Substitutions in a minibinder against a Knr4/Smi1-like protein

The target was a Knr4/Smi1-like domain-containing protein from Pseudomonadota.

Target sequence: MTRTPTIGTTVAEIEAAEASLGRALPHSFATWLLLNNGRSLGGLSVFPVFDARNPRKTWNSIVRHYSEGWRAWRDNFDHTDADFSNLLPFAEFGTGDYYCFDYDRTGASCEPAVVLWSHETGETTPVSDSFTAFLSMQDGMEGSGK

Starting binder sequence: SGAERAAIEAVLDASPGLKELTEIQEMELADQALRLYERRTGMNIAKASSRFINEFLDEFFDVLEEYKRR

Predicted structure:
Amino acid sequence: MTRTPTIGTTVAEIEAAEASLGRALPHSFATWLLLNNGRSLGGLSVFPVFDARNPRKTWNSIVRHYSEGWRAWRDNFDHTDADFSNLLPFAEFGTGDYYCFDYDRTGASCEPAVVLWSHETGETTPVSDSFTAFLSMQDGMEGSGK
Amino acid sequence: SGAERAAIEAVLDASPGLKELTEIQEMELADQALRLYERRTGMNIAKASSRFINEFLDEFFDVLEEYKRR
Repeated sequence: MTRTPTIGTTVAEIEAAEASLGRALPHSFATWLLLNNGRSLGGLSVFPVFDARNPRKTWNSIVRHYSEGWRAWRDNFDHTDADFSNLLPFAEFGTGDYYCFDYDRTGASCEPAVVLWSHETGETTPVSDSFTAFLSMQDGMEGSGK
Repeated sequence: SGAERAAIEAVLDASPGLKELTEIQEMELADQALRLYERRTGMNIAKASSRFINEFLDEFFDVLEEYKRR
């Protein structure tokens, strides 16, 4: 009856988003998008890559957030020397704060760490070593272990 | 809200051939409605939450379907 929103995408759409962003998505995030593009995690909006097979559900994409939404928040710091070029926002709760991949911070995962960027200060707070670790914190996948 | 619907209707009233639009073209009209709403209300749409944007789009498509039935 009611069709589930688009979940998943293709390598081609991921590559198009990467081209628009000018950098590769973390491998674990790109792999997750193949089956989960458009999926939220509870109240957390995880940004999709645009996918023309469901433009309605993927229009507000990671590329749009980077180029418009988060840029509008970053502009509050134009009078400072703050540099946010290492960050790529990928999720938010709507507060103005963004979960970001930090391309200047890689740990044992060899992928960007996840940080929380504050719209109030422009500073980041460490969250997890990778997107995979971030998912483990956010979802109850496989349930019982915390 | 009434202001959201008013912006949507203004864009749809000005747009011929609604039944012939592709989904991409429908999204382009939705974006125009968001921009019109921003101009009329002063809301900064670029800073709007994903929830607000998704709710606006839901309203847009509800109204678009009403227009297509006319």

None of these binders was made or assayed, and all structures and binding outcomes are computed predictions.

The first trial put alanine in place of Ser50 and leucine in place of Phe61, and was flagged as probably binding far more tightly than the starting design. Ala50, in the binder's third helix, gave up serine's hydrogen bonds to the target's His65 and Glu92 but kept a backbone bond to Glu92 and packed against it. Leu61, in the same helix, lay against target Arg56 as phenylalanine had. Binder Glu28 and Asp31 gained contacts with target Trp59, while binder Arg35 left target Arg64 and Glu68. The smaller side chains may have allowed closer seating, and both were carried forward as the template.

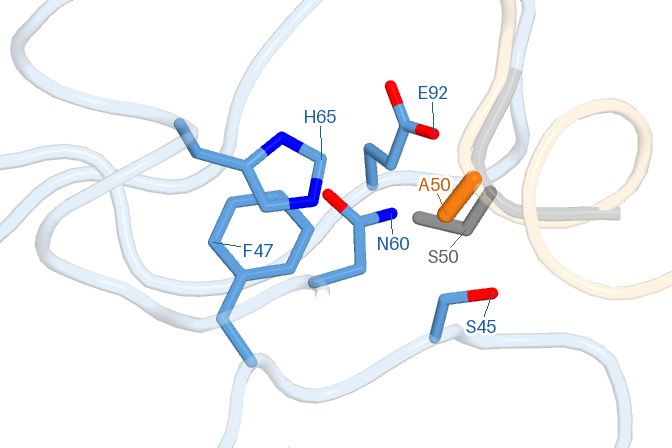
Alanine in place of Ser50 near target His65 and Glu92, with the old side chain gray, the new one orange and target residues blue. Each close-up shows one of several predicted models, with close polar atoms joined by dashes; the description keeps to bonds found in a majority of the models.

The model suggested that phenylalanine in place of Ile24, with arginine in place of Lys47, left affinity lower than the template's. In the second helix, Phe24 retained target Phe50 and Trp59 but lost Pro55. Arg47, in the loop before the third helix, kept lysine's contacts with target Ala72, Trp73 and Asn76 and added a hydrogen bond to the Ala72 backbone, which did not rescue the pair.

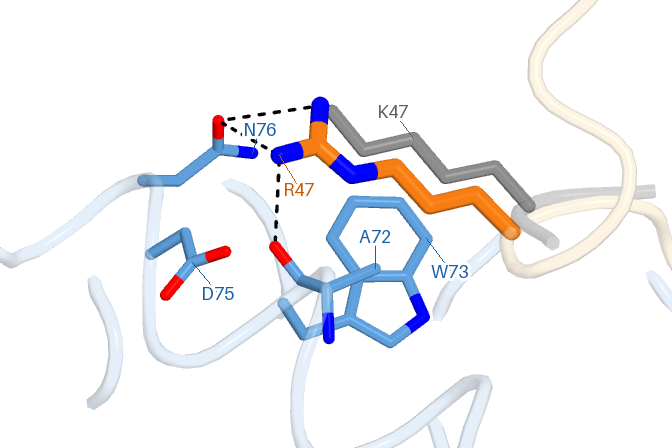
Arginine in place of Lys47, with target Ala72, Trp73, Asp75 and Asn76.

Histidine in place of Ala46, with isoleucine in place of Lys47, was predicted to be affinity-lowering. His46 packed against target Glu68, which the loop alanine had only grazed. Ile47 still met target Ala72 and Trp73, but its nonpolar side chain could not hydrogen-bond to Asn76, a possible source of the decline.

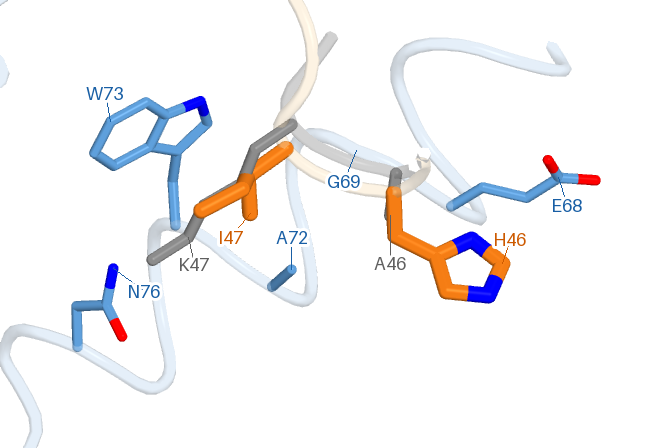
Histidine in place of Ala46 and isoleucine in place of Lys47, with target Glu68, Ala72, Trp73 and Asn76.

For threonine in place of Ser49 and arginine in place of Leu61, predicted binding was greatly weakened. No reliable complex emerged. Loop residue Ser49 had rested against target Gly94, where a branched side chain might not fit, and Arg61 would bring a positive charge toward target Arg56.

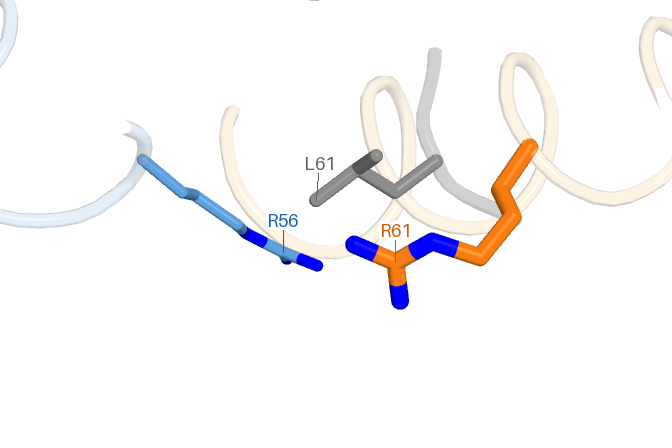
Arginine in place of Leu61, with target Arg56.

With glutamine in place of Glu28 and valine in place of Ala50, the binder performed far worse than the template in the prediction. Gln28, in the second helix, preserved the packing on target Trp59. Val50 kept the Glu92 contacts and also reached target Ser45 and Phe47, but binder Ser49 lost target Gly94 and binder Leu57 lost Trp59. The extra bulk may have nudged these neighbors away.

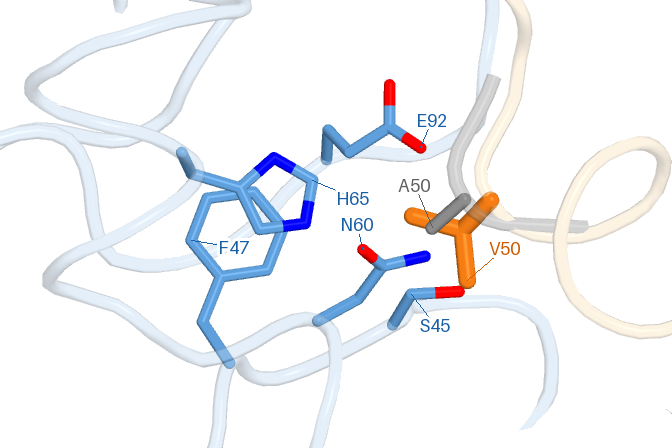
Valine in place of Ala50, with target Ser45, Phe47 and Glu92.

Glutamine in place of Lys47, with tyrosine in place of Leu61, was flagged as probably much looser in binding. The binder could not be placed with confidence. Glutamine is shorter than lysine and uncharged, while tyrosine restored a large ring at the position facing target Arg56; either could have been responsible.

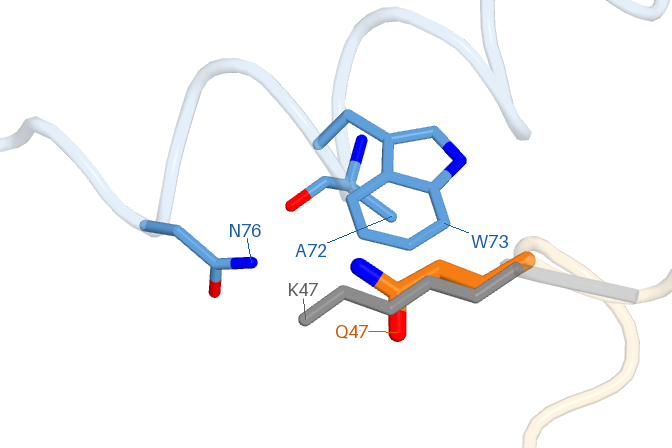
Glutamine in place of Lys47, with target Ala72, Trp73 and Asn76.

The model suggested that lysine in place of Met27 and valine in place of Leu57 left affinity far lower. Again the binding arrangement was uncertain. Met27, in the second helix, had covered target Pro55, Arg56 and Trp59, and Leu57, in the third, had also met Trp59. A charge beside Arg56 and a shorter contact with the tryptophan were both plausible liabilities.

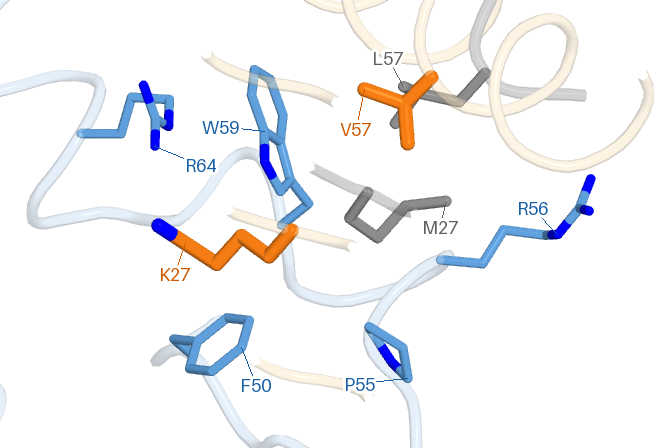
Lysine in place of Met27 and valine in place of Leu57, with target Pro55, Arg56 and Trp59.

Glutamine in place of Asp58 was predicted to be affinity-enhancing. The starting design's salt bridge from this third-helix position to target Arg56 was already absent in the template, and neither residue held a stable contact, so the interface did not explain the gain. Gln58 joined the template.

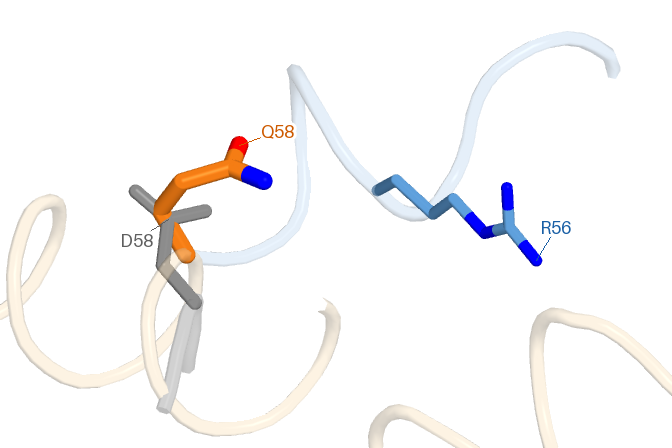
Glutamine in place of Asp58, with target Arg56.

For asparagine in place of Asp31 and arginine in place of Ala46, computed binding was sharply weakened. Asp31, in the second helix, had packed on and hydrogen-bonded to target Trp59 and formed a salt bridge with Arg64. Neutral Asn31 kept none of this, and binder Ile24 also lost Trp59. Arg46 remained as peripheral as alanine, suggesting that the missing carboxylate mattered more.

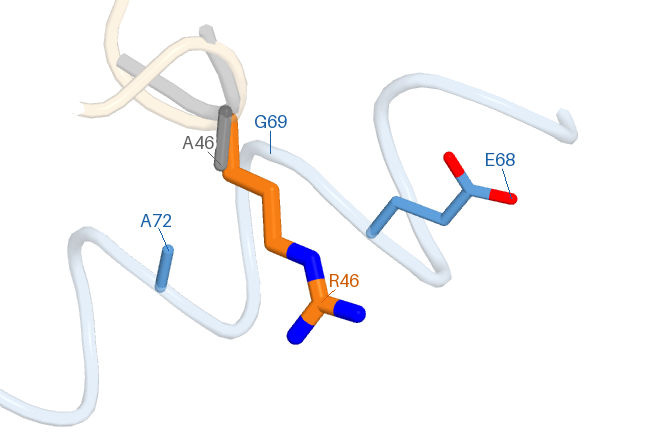
Arginine in place of Ala46, with target Glu68, Gly69 and Ala72.

With tyrosine in place of Ile24, the binder was predicted to perform worse than the template. Like phenylalanine earlier, tyrosine kept target Phe50 and Trp59 but lost Pro55. As the only substitution, it suggested that a flat ring fitted this hydrophobic patch less well than branched isoleucine.

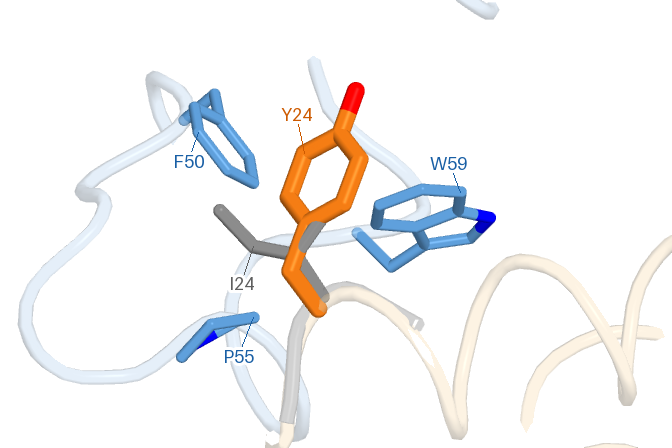
Tyrosine in place of Ile24, with target Phe50, Pro55 and Trp59.

Leucine in place of Met27, with lysine in place of Ala50, was flagged as probably binding far more loosely. No dependable placement was found. Leucine lacks methionine's reach and flexibility, and lysine may have been too large for alanine's position against target Glu92, despite the opposite charges.

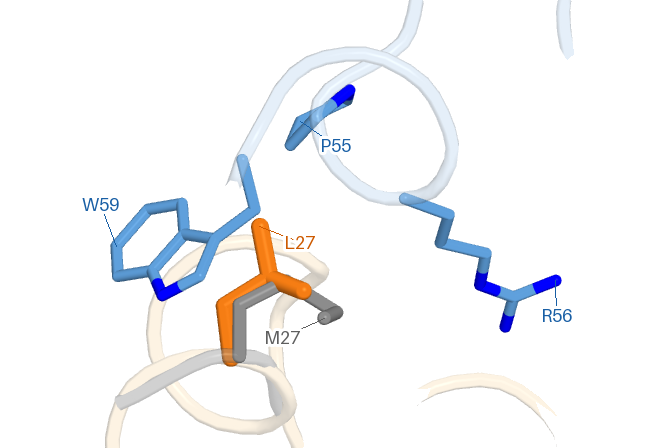
Leucine in place of Met27, with the variant laid onto the template's pose beside target Pro55, Arg56 and Trp59.

The model suggested that tyrosine in place of Leu57 and aspartate in place of Gln58 left affinity higher than before. Tyr57 maintained the packing on target Trp59 and added a hydrogen bond to Arg64, although binder Asp31 no longer packed on Trp59. The restored Asp58 only brushed target Lys57. Because aspartate had earlier fared worse than glutamine there, tyrosine was the likelier source of the gain. Both entered the template.

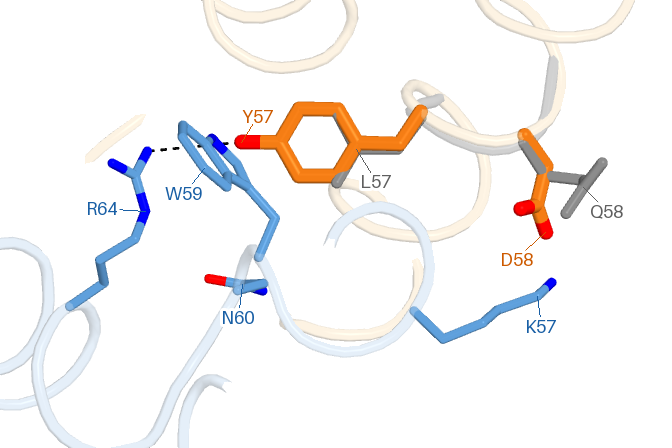
Tyrosine in place of Leu57 and aspartate in place of Gln58, with target Lys57, Trp59 and Arg64.

Lysine in place of Ala50, with serine in place of Tyr57, was predicted to be strongly affinity-lowering. The binder shifted, Lys50 left target Glu92, and the short Ser57 reached neither Trp59 nor Arg64. Binder Glu23 and Glu26 lost target Arg56, binder Ile24 lost Trp59, and binder Asp31 approached the like charge of target Glu68. New contacts, including a salt bridge from binder Asp58 to Arg56, evidently did not compensate.

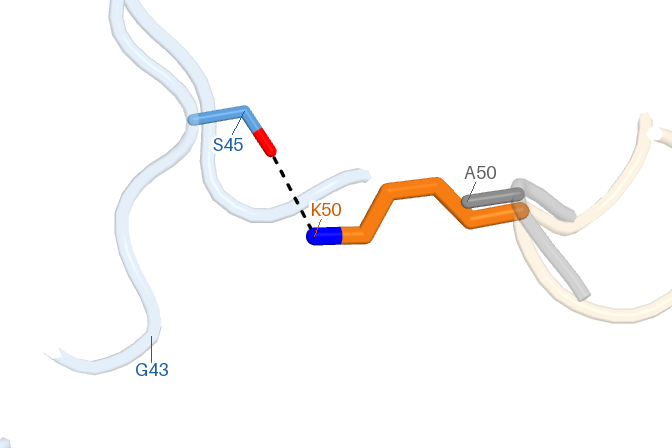
Lysine in place of Ala50, with the old binder laid onto the new pose beside target Gly43 and Ser45.

For alanine in place of Ile53 and aspartate in place of Glu65, both in the third helix, predicted binding was much weakened. Ile53 had packed against target Asn60, which alanine scarcely reached. Glu65 had only grazed target Arg56, and Asp65 made no lasting contact. Binder Asp31 regained packing on target Trp59, but the space left by isoleucine probably outweighed this.

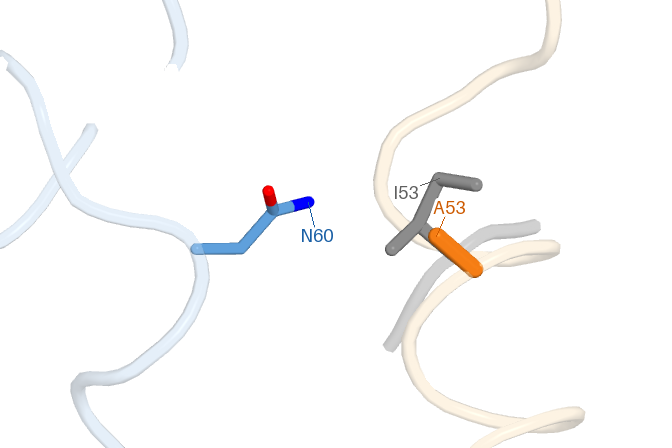
Alanine in place of Ile53, with target Asn60.

With glutamate in place of Asp31, the binder performed far worse in the prediction. Glu31 retained the salt bridge to target Arg64 but lost the hydrogen bond to Trp59 and came near the negative target Glu68, which binder Arg35 now paired with. One added methylene apparently misplaced the carboxylate, so charge alone seemed insufficient here.

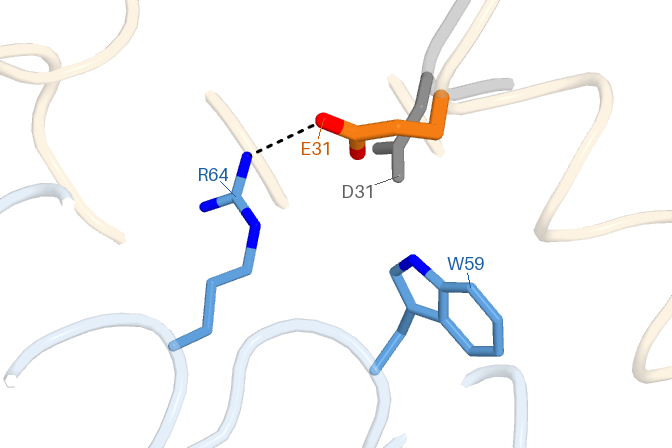
Glutamate in place of Asp31, with target Trp59 and Arg64.

Glutamate in place of Ile24, with leucine in place of Lys47, was flagged as probably a far looser binder. Glu24 lost target Phe50 and set a charge against Pro55 and Trp59. Leu47, like isoleucine before it, kept target Ala72 and Trp73 without the bond to Asn76. Both could have contributed.

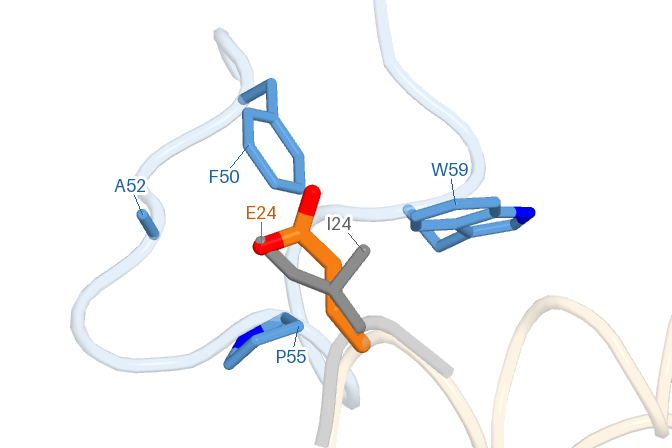
Glutamate in place of Ile24, with target Phe50, Pro55 and Trp59.

The model suggested that serine in place of Ala50 and phenylalanine in place of Tyr57 left affinity lower. Ser50 kept the backbone bond to target Glu92 but not the packing. Phe57 still lay on target Trp59 but, lacking a hydroxyl, lost the bond to Arg64. This was consistent with a useful role for the hydroxyl, without isolating it.

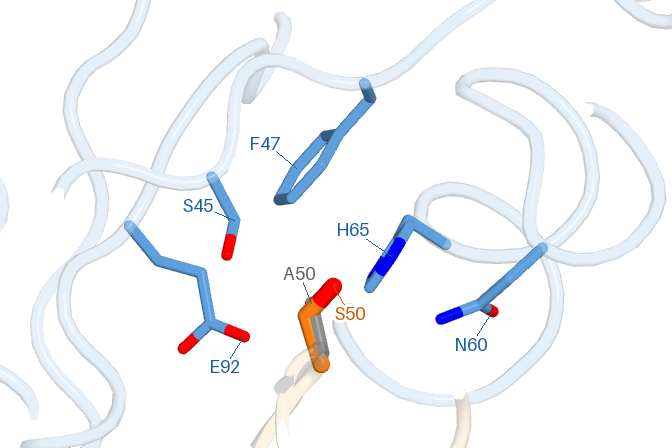
Serine in place of Ala50, with target His65 and Glu92.

Lysine in place of Ile24, with serine in place of Ala50, was predicted to lower affinity greatly. Here Ser50 preserved both contacts with target Glu92, whereas Lys24 lost target Phe50 and Pro55 and retained only Trp59. The contacts pointed to the charged residue on the hydrophobic patch as the larger problem.

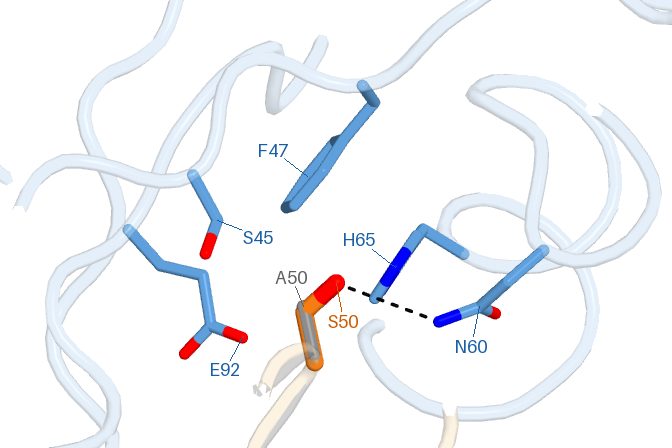
Serine in place of Ala50, with target Ser45, Phe47 and Glu92.

The best design overall came from the twelfth trial, with alanine in place of Ser50, tyrosine in place of Leu57 and leucine in place of Phe61. Its interface was modelled with confidence, and it was predicted to bind far better than the starting design.

Final binder sequence: SGAERAAIEAVLDASPGLKELTEIQEMELADQALRLYERRTGMNIAKASARFINEFYDEFLDVLEEYKRR

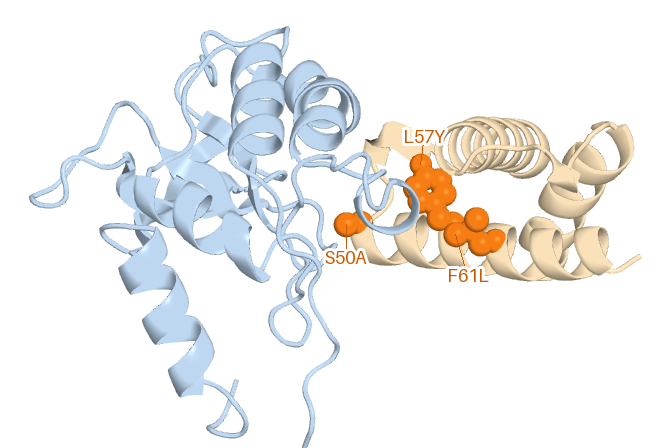
The final complex, with the target pale blue, the binder pale orange and side chains that differ from the start as orange spheres.

The predictions favored a binder that surrounded the target's Trp59 and covered the neighboring Phe50, Pro55 and Arg56. On the binder's second helix, this meant branched, nonpolar isoleucine at 24, flexible methionine at 27, and aspartate at 31, whose short reach served both Trp59 and target Arg64. Binder Glu23, Glu26 and Glu28 bordered this patch. On the third helix, the favored residues were a small alanine at 50 against target Glu92, a bulkier isoleucine at 53 against Asn60, tyrosine at 57 spanning Trp59 and Arg64, and leucine at 61 against Arg56. In the loop, Ser49 met target Gly94, and Lys47 combined packing on Ala72 and Trp73 with a hydrogen bond to Asn76.

The predictions disfavored rings or charges at binder position 24, a longer or neutral residue at 31, bulk at 50, shortening at 53 or 57, loss of the polar tip at 47, and positive charge at 27 or 61, which faced target Arg56. The cautions against tyrosine at 24 and glutamate at 31 rested on single substitutions; the others were inferred from pairs and remained less certain.